A binder for this site on the KaiC-like domain-containing protein of Halobacteriales must satisfy a chemically mixed surface. Helices, strands and a glycine-rich loop place acidic, basic and amide groups beside small hydrophobic patches, so covering one group risks burying its neighbour without a partner. All structures and effects of sequence changes described here were computed, not measured.

The target sequence was: MSGLSAALDGESSVLVLSPSMSSETDEACVGMLTDSPPAEENVLWVTFTRSPDACIQDWLAHANGRPANLRFISVGETVRSVATSAPMQETSTDAVVDTLSNPGDLTGLGIKISEVLQQWHGNGNRTVACFHSLTALLQYSDVQTVYKFLHVLTGRFTTADVTAHFHLDPEAHDSQTINTLKTLFDAVAEFDGNEWNVKTR

The starting antibody Fv was: VH: EVKLDETGGGLVQPGRPMKLSCVASGFDFSKTLMNWVRQSPEKGLEWVAQILIEAFDYETYYSDSVKGRFTISRDDSKSSVYLQMNNLRVEDMGIYYCTGEHRKFDYWGQGTSVTVSS VL: DVVMTQTPLSLPVSLGDQASISCRSSQSLVTREGQILLRWYLQKPGQSPKVLIYKASKRASGVPDRFSGSGSGTDFTLKISRVEAEDLGVYFCSQSLKKPFTFGGGTKLEIK

A model of the two together, with the target as the first chain:
């Protein structure tokens, strides 16, 4: 865990190759989000399949302290259809949750991410992000569309001074897809079943 | 050492244009949100305009009192921010500061004086 | 627009005195995440403003610990525990929660 964070120090965008639904992946995710003391961080989760509650549980299990700011963009979940009638959810002390109902709306997703980054840019904290997962995104958009979106997004993260990691299950995709996506990232971290292996560009 | 050096101020008649420039050094200009803030005895400190960074498409924002007359712009390759002021009015008179924000830092230049008088 | 109101407008002191300056906003300055976007500045004669306090209570780098900020929501206070000659000037509060960003009218800290 600490060895993975040290190997990735200074990298803006990291592709994380590991099996879906892996406890090692959850631990590594939080480890990459705690590069600085939590009280000095803005933490953004972009999630397709994992609930904010599950992410918070992982944070509590693996991190020491609350992040200064915590935001979720929950894609494809409409659990909040009740939220169209519930105006008080913005008072959470732990997290703010935004939703995007159409997981194929990459323009809308990009706008929501950019709005969060703008809100945080001058607030004195380091911004870190987790995108979970590219495997889920690829169920809604083809590889070329996802590639173009990620090219813009990773460039934006670099210029906005954001450290981010993106999860992909290598067993869910052919090698051509994986190799195409690898070209977008400064580093690739791969779990071999026993330890993490990091390759930087 | 952080430096923000404003130039371009002076005397101008109402209705005429003026362009202010600000050259920055000592910090990462391309990751810094830039503003113009003015100060007058009558109104004190007033935010005038903001320009965002490349990550945010260089979007611009203006106070209502200058919207349509003033244009903020930046050139990251020159570490510079500009304020084009058209159709100047007496109420625009004051000291104009360029300011920058990045993380916990809040940078102000020394200001350039704009006098609007017939 | 968020209106920022400072009191007093002028605060005469002797060196070594405690000083207290109030700033009130017409709206809450708390973000969705619970952060307070209120800053305090000092403008010395002939100089531009320099930040003293950000996020209502955090001292900027190099600011002595005799300066402290407090408050929540709409009511904020800057305190100076022992005024020194270098502290004289005009103090401003500002908010950066909503555009247009707005400033208080200033409080002049001056010798009696």
């Amino acid at each position: 865990m600490s060895g993975l964070s040290a190997a990735l120090d200074g990298e803006s965008s990291v592709l994380v190759l590991s099996p879906s639904m892996s406890s090692e992946t959850d631990e590594a995710c939080v480890g990459m989000l705690t590069d600085s003391p939590p009280a000095e961080e803005n933490v953004l989760w972009v999630t397709f399949t994992r609930s904010p509650d599950a992410c918070i549980q992982d944070w509590l299990a693996h991190a020491n302290g609350r992040p200064a700011n915590l935001r979720f963009i929950s894609v494809g979940e409409t659990v909040r259809s009740v939220a169209t009638s519930a105006p008080m959810q913005e008072t959470s002390t732990d997290a703010v949750v935004d939703t995007l109902s159409n997981p194929g709306d990459l323009t809308g997703l990009g706008i929501k991410i950019s709005e969060v980054l703008q809100q945080w840019h001058g607030n004195g904290n380091r911004t870190v992000a987790c995108f979970h997962s590219l495997t889920a995104l690829l169920q809604y958009s083809d590889v070329q569309t996802v590639y173009k979106f990620l090219h813009v997004l990773t460039g934006r993260f670099t210029t906005a001074d954001v450290t981010a990691h993106f999860h992909l299950d290598p067993e869910a995709h052919d090698s051509q897809t994986i190799n195409t996506l690898k070209t977008l990232f400064d580093a690739v971290a791969e779990f071999d079943g026993n330890e993490w292996n990091v390759k930087t560009r | 050492e952080v430096k923000l050096d404003e130039t371009g101020g002076g005397l101008v008649q109402p209705g005429r244009p003026m362009k202010l420039s600000c050259v920055a050094s000592g910090f990462d200009f391309s990751k810094t949100l830039m503003n113009w803030v003015r100060q007058s005895p009558e109104k004190g400190l007033e935010w005038v305009a903001q320009i965002l960074i490349e990550a945010f498409d260089y979007e611009t924002y203006y106070s209502d009192s200058v919207k349509g007359r003033f244009t903020i712009s930046r050139d990251d390759s020159k570490s510079s921010v500009y304020l084009q002021m058209n159709n100047l009015r007496v109420e625009d008179m004051g000291i104009y500061y360029c300011t920058g924000e990045h993380r916990k830092f809040d940078y102000w230049g020394q200001g350039t004086s704009v006098t609007v008088s017939s | 627009d968020v209106v920022m109101t400072q009191t007093p407008l002028s605060l005469p002191v002797s060196l070594g005195d405690q000083a207290s300056i109030s700033c009130r906003s017409s709206q809450s300055l708390v973000t969705r995440e619970g952060q307070i976007l209120l800053r305090w500045y000092l403008q010395k004669p002939g100089q531009s403003p320099k930040v003293l306090i950000y996020k209502a209570s955090k001292r900027a780098s190099g600011v002595p610990d005799r300066f402290s900020g407090s408050g929540s929501g709409t009511d904020f206070t800057l305190k100076i525990s022992r005024v020194e000659a270098e502290d004289l000037g005009v103090y401003f509060c500002s908010q950066s929660l909503k555009k247009p960003f707005t400033f208080g009218g200033g409080t002049k800290l001056e010798i009696k």

Numbering runs sequentially along each chain. Binder residues are marked VH or VL, and unmarked residues belong to the target.

## VL E33Y and Q35Y

The first mutant combined VL E33Y and Q35Y in CDR-L1, for a large predicted loss against the starting design. VL Glu33 had formed a salt bridge with Arg71, hydrogen-bonded to Trp120 and lain against Asn69 and Val96, while VL Gln35 had hydrogen-bonded to Asn69. The tyrosines could not be placed reliably. Lost charge and added bulk were both plausible causes.

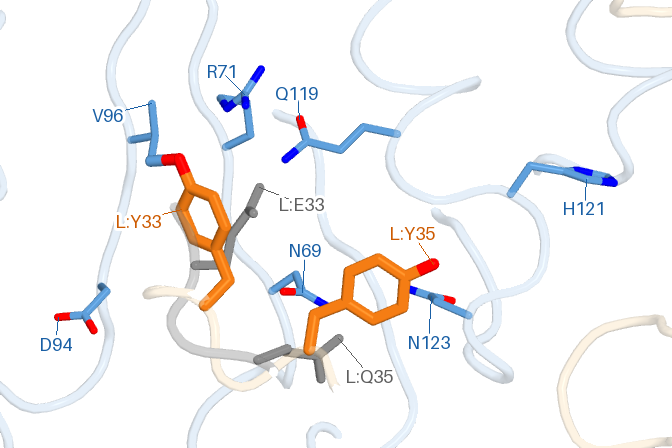
VL E33Y and Q35Y near Asn69, Arg71 and Val96, with old side chains in gray, new ones in orange and target residues in blue. Throughout, dashed lines are the polar contacts of just the one model drawn; the text follows the consensus of the predictions, so the two can differ.

## VH E59H and VL Q35T

Pairing VH E59H with VL Q35T was predicted to impair binding. VH Glu59 had only grazed Gln118, whereas VL Gln35 had a hydrogen bond to Asn69 that the shorter threonine might not reach. With the new geometry uncertain, neither swap could be singled out.

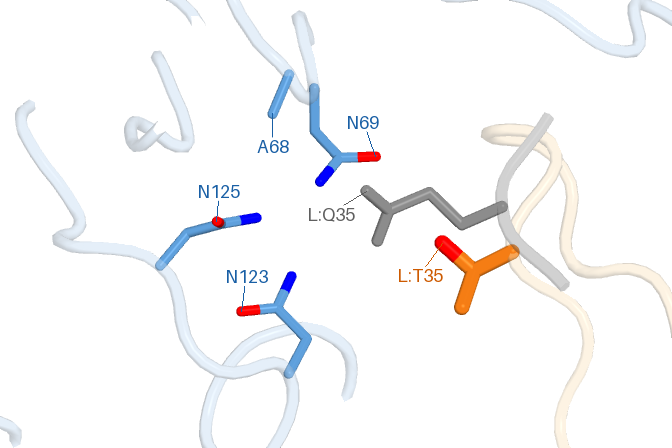
VL Q35T with Ala68, Asn69, Asn123 and Asn125.

## VH I53M and VL E33M

With VH I53M and VL E33M, predicted affinity fell sharply. VH Ile53 had rested on His121, and neither methionine had a dependable modelled position. As in the first mutant, the carboxylate facing Arg71 was gone, a likely cost, although the VH swap may have contributed.

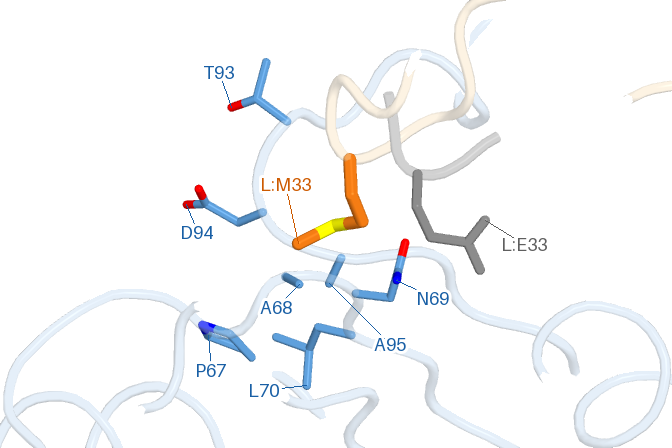
VL E33M laid onto the earlier design's pose, near Asn69, Leu70 and Asp94.

## VL Q35E

The single swap VL Q35E was predicted to improve binding, and this mutant became the running best. Glutamate kept both the hydrogen bond and the packing that glutamine had made with Asn69, so the contacts did not explain the gain. A similarly shaped side chain with a negative charge may have accepted the hydrogen bond more strongly.

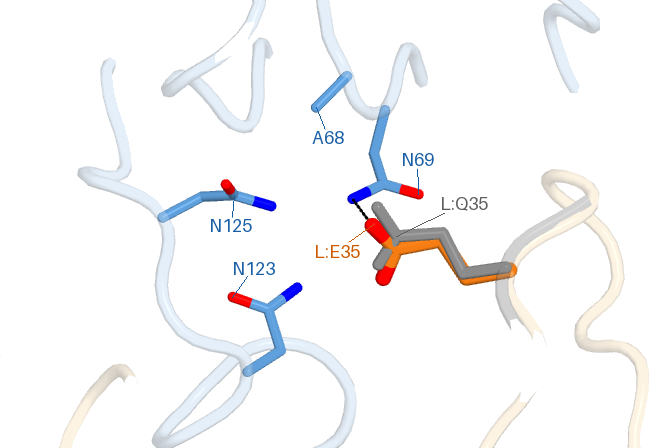
VL Q35E with Ala68, Asn69, Asn123 and Asn125.

## VH A55Q and VL R32Y

The modelled interface deteriorated greatly under VH A55Q and VL R32Y. VH Ala55 had fitted against Thr159 and Ala160, its backbone hydrogen-bonding to Arg156 and Thr159. VL Arg32 had lain on Val96 and paired with Asp98, despite the like charge of Arg71 nearby. No trustworthy pose emerged, but crowding at the first position or the missing salt bridge at the second could have been responsible.

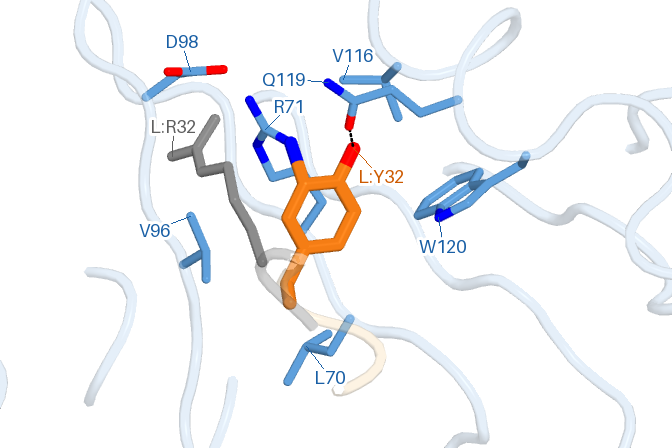
VL R32Y among Arg71, Val96, Asp98 and Trp120.

## VH L52M and VL E33R

VH L52M together with VL E33R gave a large predicted loss. VH Leu52 had packed against Gln118, and the contacts of both replacements were uncertain. The VL swap reversed the charge that had paired with Arg71, probably turning attraction into repulsion, though its effect was not isolated.

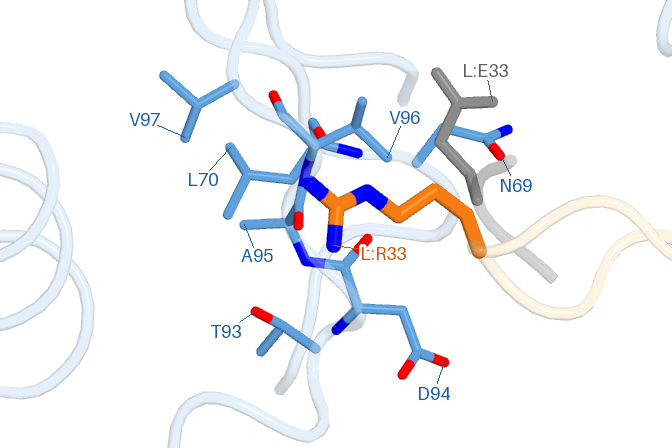
VL E33R laid onto the earlier design's pose, near Asn69, Asp94 and Val96.

## VH F56I and D57E

Two swaps in CDR-H2, VH F56I and D57E, were predicted to impair binding severely. The ring of VH Phe56 had spanned Leu117, Gln118, His121 and Ala160, and VH Asp57 had paired with Arg156. The mutant's arrangement remained unresolved. Isoleucine offers less flat surface, and glutamate holds the same charge farther out, so either may have spoiled the fit.

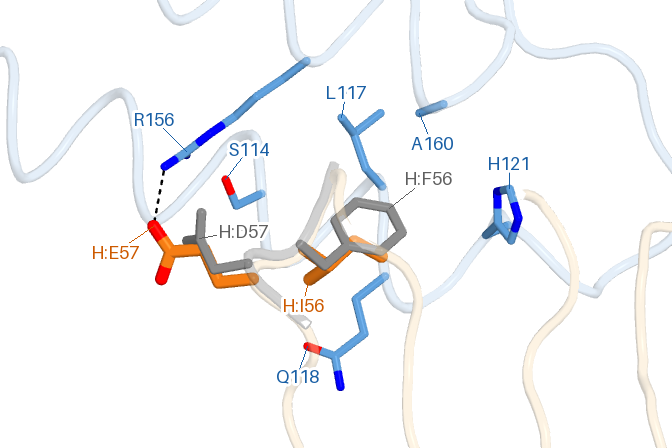
VH F56I and D57E with Leu117, Gln118, His121 and Arg156.

## VL L37Q

VL L37Q left predicted affinity essentially unchanged and was not kept at this stage. Neither leucine nor glutamine touched the target consistently, which probably explained the tolerance. Elsewhere, VH Leu52 lost its packing on Gln118 without evident cost.

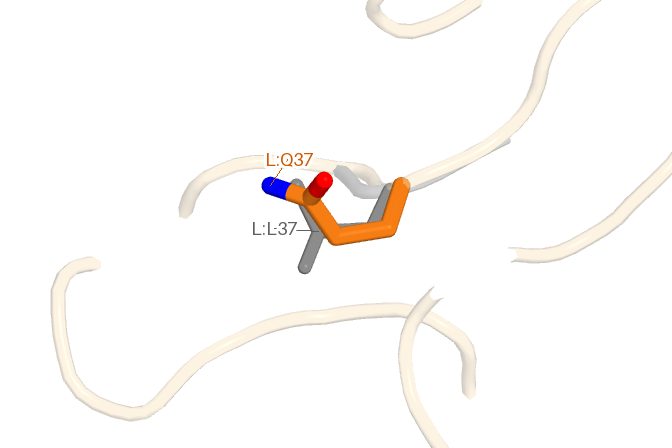
VL L37Q, with no target residue close enough to be drawn.

## VH L33F and R103K

Predicted affinity rose with VH L33F and R103K, and both swaps entered the running best. VH Phe33 packed on His121 as leucine had, now offering an aromatic face. In CDR-H3, VH Lys103 kept the backbone hydrogen bond to Gly124 and added one to Asn123. It gave up arginine's salt bridge with Asp161 but also escaped the like charge of Arg126.

Meanwhile, VH Ile53 and VH Phe56 lost contact with His121, and VH Ala55 lost its bond to Thr159. Better ring packing or relieved repulsion may have outweighed these costs.

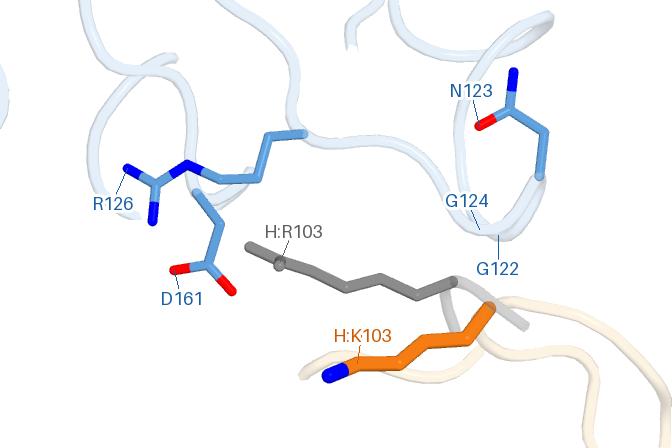
VH R103K with Asn123, Gly124, Arg126 and Asp161.

## VH A55I and VL G34P

Combining VH A55I with VL G34P made the modelled interface deteriorate steeply. VH Ile55 still met Thr159 and Ala160 but lacked alanine's backbone hydrogen bond to Arg156. VL Gly34 had made no steady contact, and proline merely brushed Ala68 and Asn69, while the adjacent VL Glu33 lost its packing on Asn69 and Val96. Bulk may have displaced one loop, and proline's rigidity may have distorted the other.

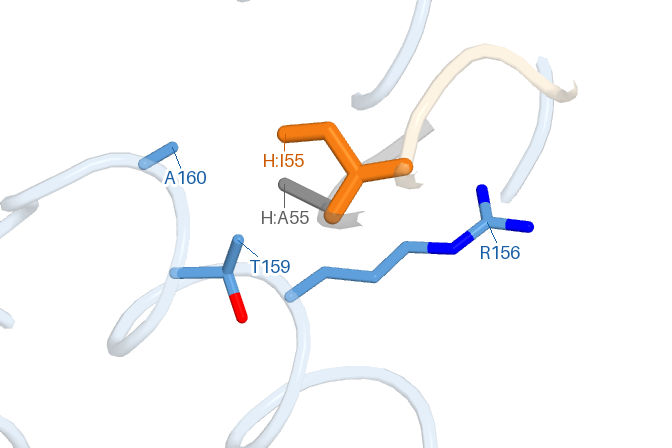
VH A55I with Arg156, Thr159 and Ala160.

## VH K103Y and VL L37Q

The mutant carrying VH K103Y and VL L37Q showed a predicted gain and became the running best. VH Tyr103 exchanged lysine's backbone hydrogen bonds for packing along Gly122, Asn123 and Gly124, where the glycines leave room for a ring to lie close. VH Ile53 and VH Phe56 regained His121, although VL Glu35 lost its packing on Asn69 and VL Lys55 its contacts with Asn123. VL Gln37 remained off the target and had been neutral earlier, making tyrosine the likelier, though unproven, cause.

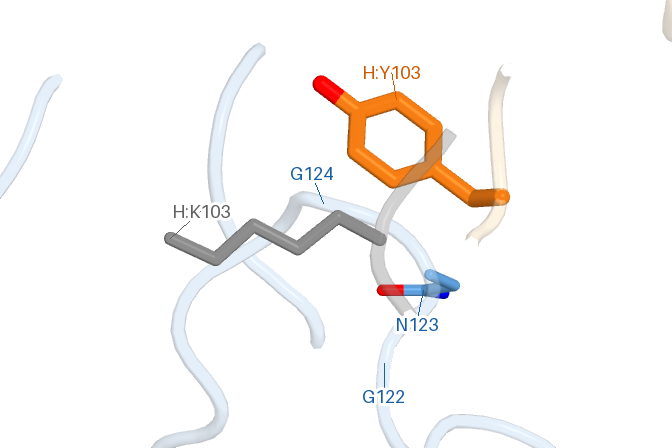
VH K103Y with Gly122, Asn123 and Gly124, the old binder laid onto the new pose.

## VH H102R

On its own, VH H102R was predicted to impair binding. VH His102 had no persistent target contact. Arginine only skimmed Gly122, while VH Tyr103 lost its packing there, suggesting that the longer side chain disturbed its neighbour.

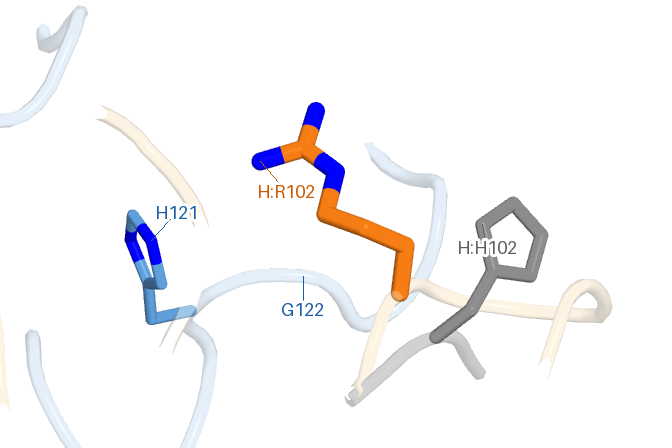
VH H102R beside His121 and Gly122.

## VH L52M and H102R

When VH H102R was joined by VH L52M, the predicted loss against the running best was large. VH Arg102 now formed a salt bridge with Asp161, and VH Met52 packed on Gln118 as leucine had, but VH Ile53 left His121. Because the loss exceeded that with arginine alone, methionine appeared harmful, perhaps supporting CDR-H2 less well than branched leucine.

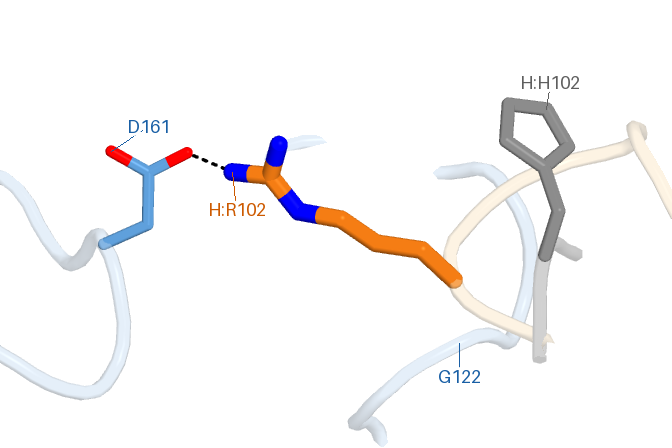
VH H102R with Gly122 and Asp161, the old binder laid onto the new pose.

## VH H102R and VL K58V

Predicted affinity fell with VH H102R and VL K58V. VL position 58 had no steady target contact before or after. VH Arg102 again reached Asp161, but VH Lys31 lost a hydrogen bond to the Thr159 backbone, VH Ile53 lost His121 and VH Tyr103 lost Gly122. The new salt bridge apparently did not repay the disturbance around it.

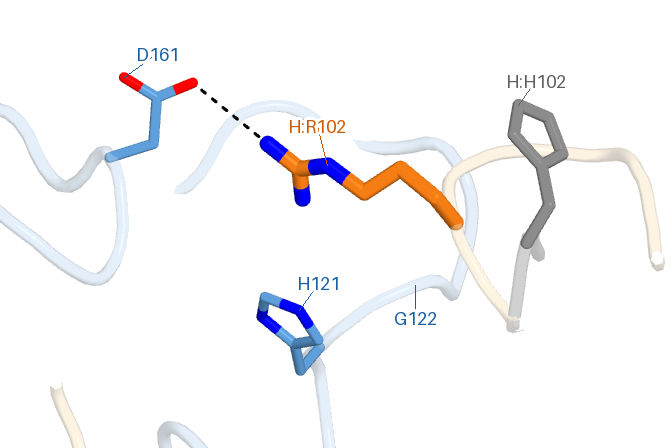
VH H102R with His121, Gly122 and Asp161, the old binder laid onto the new pose.

## VH F56H and D57W

VH F56H and D57W brought a large predicted loss. VH His56 kept Leu117 and Gln118 and hydrogen-bonded to Ser114, but no longer touched His121; nor did VH Ile53. VH Trp57 lay against Arg156 in place of aspartate's salt bridge. The new contacts seemed poor substitutes for a hydrophobic ring and an ion pair.

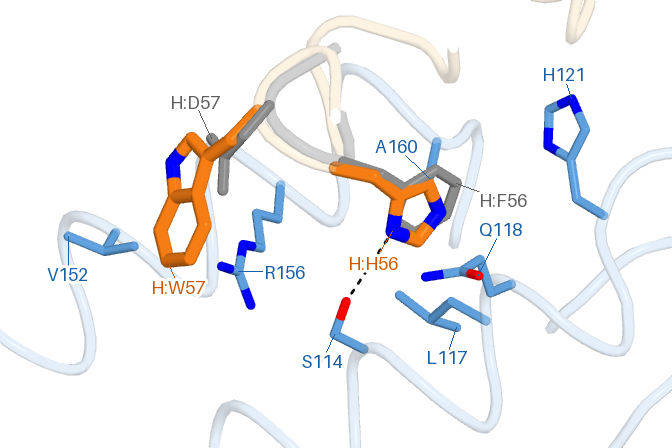
VH F56H and D57W with Ser114, Leu117, His121 and Arg156.

## VH F33L and L52M

Under VH F33L and L52M, the modelled interface deteriorated greatly. VH Leu33 and VH Met52 still packed on His121 and Gln118, respectively, yet VH Tyr103 lost Gly122 and Asn123, and VH Lys31 lost its bond to Thr159. Either swap may have shifted the surrounding loops, so this mutant did not establish the value of phenylalanine alone.

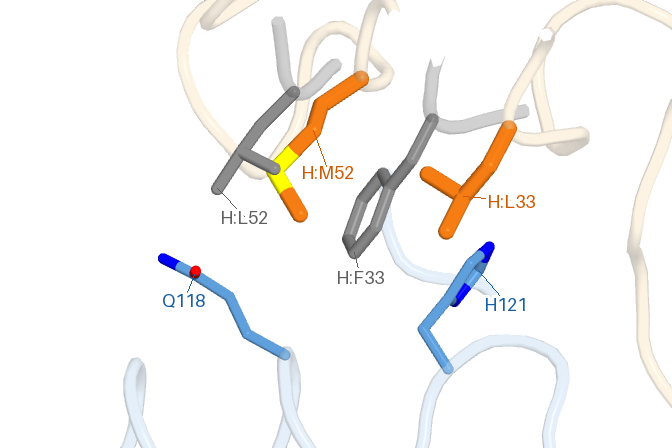
VH F33L and L52M with Gln118 and His121.

## What the predictions favor

The overall best design carried VH L33F, VH R103Y (by way of lysine), VL Q35E and VL L37Q. Its interface was modelled with confidence, and its predicted affinity was far above that of the start.

Its sequence was: VH: EVKLDETGGGLVQPGRPMKLSCVASGFDFSKTFMNWVRQSPEKGLEWVAQILIEAFDYETYYSDSVKGRFTISRDDSKSSVYLQMNNLRVEDMGIYYCTGEHYKFDYWGQGTSVTVSS VL: DVVMTQTPLSLPVSLGDQASISCRSSQSLVTREGEIQLRWYLQKPGQSPKVLIYKASKRASGVPDRFSGSGSGTDFTLKISRVEAEDLGVYFCSQSLKKPFTFGGGTKLEIK

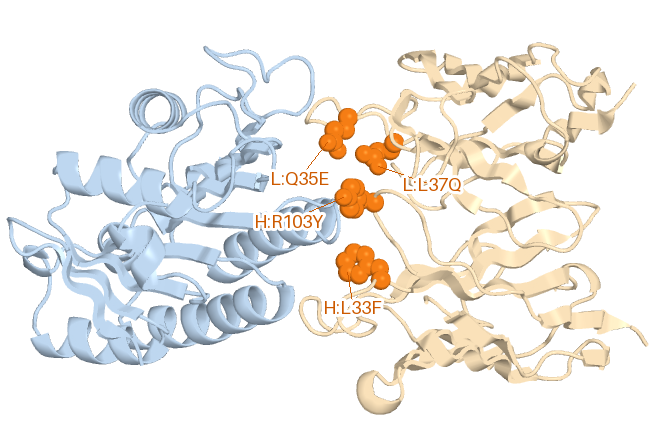
The final complex, with the target in pale blue, the binder in pale orange and side chains that differ from the start as orange spheres.

The predictions favored hydrophobic packing around His121 and Gln118, supplied by VH Phe33, VH Leu52, VH Ile53 and VH Phe56, and a tyrosine at VH 103 along the Gly122–Gly124 loop. A small residue suited VH 55, against Thr159 and Ala160. Complementary charges framed this core: VH Lys31 with Asp161, VH Asp57 with Arg156, VL Arg32 with Asp98 and VL Glu33 with Arg71. Glutamate was preferred at VL 35, although its contacts with Asn69 did not persist in the final model, and VL 37 appeared tolerant.

The predictions argued against arginine at VH 102 and methionine at VH 52. On the weaker evidence of paired swaps, they also disfavored enlarging VH Ala55, replacing VH Phe56 and VH Asp57, removing the charges at VL 32 and VL 33, and placing proline at VL 34.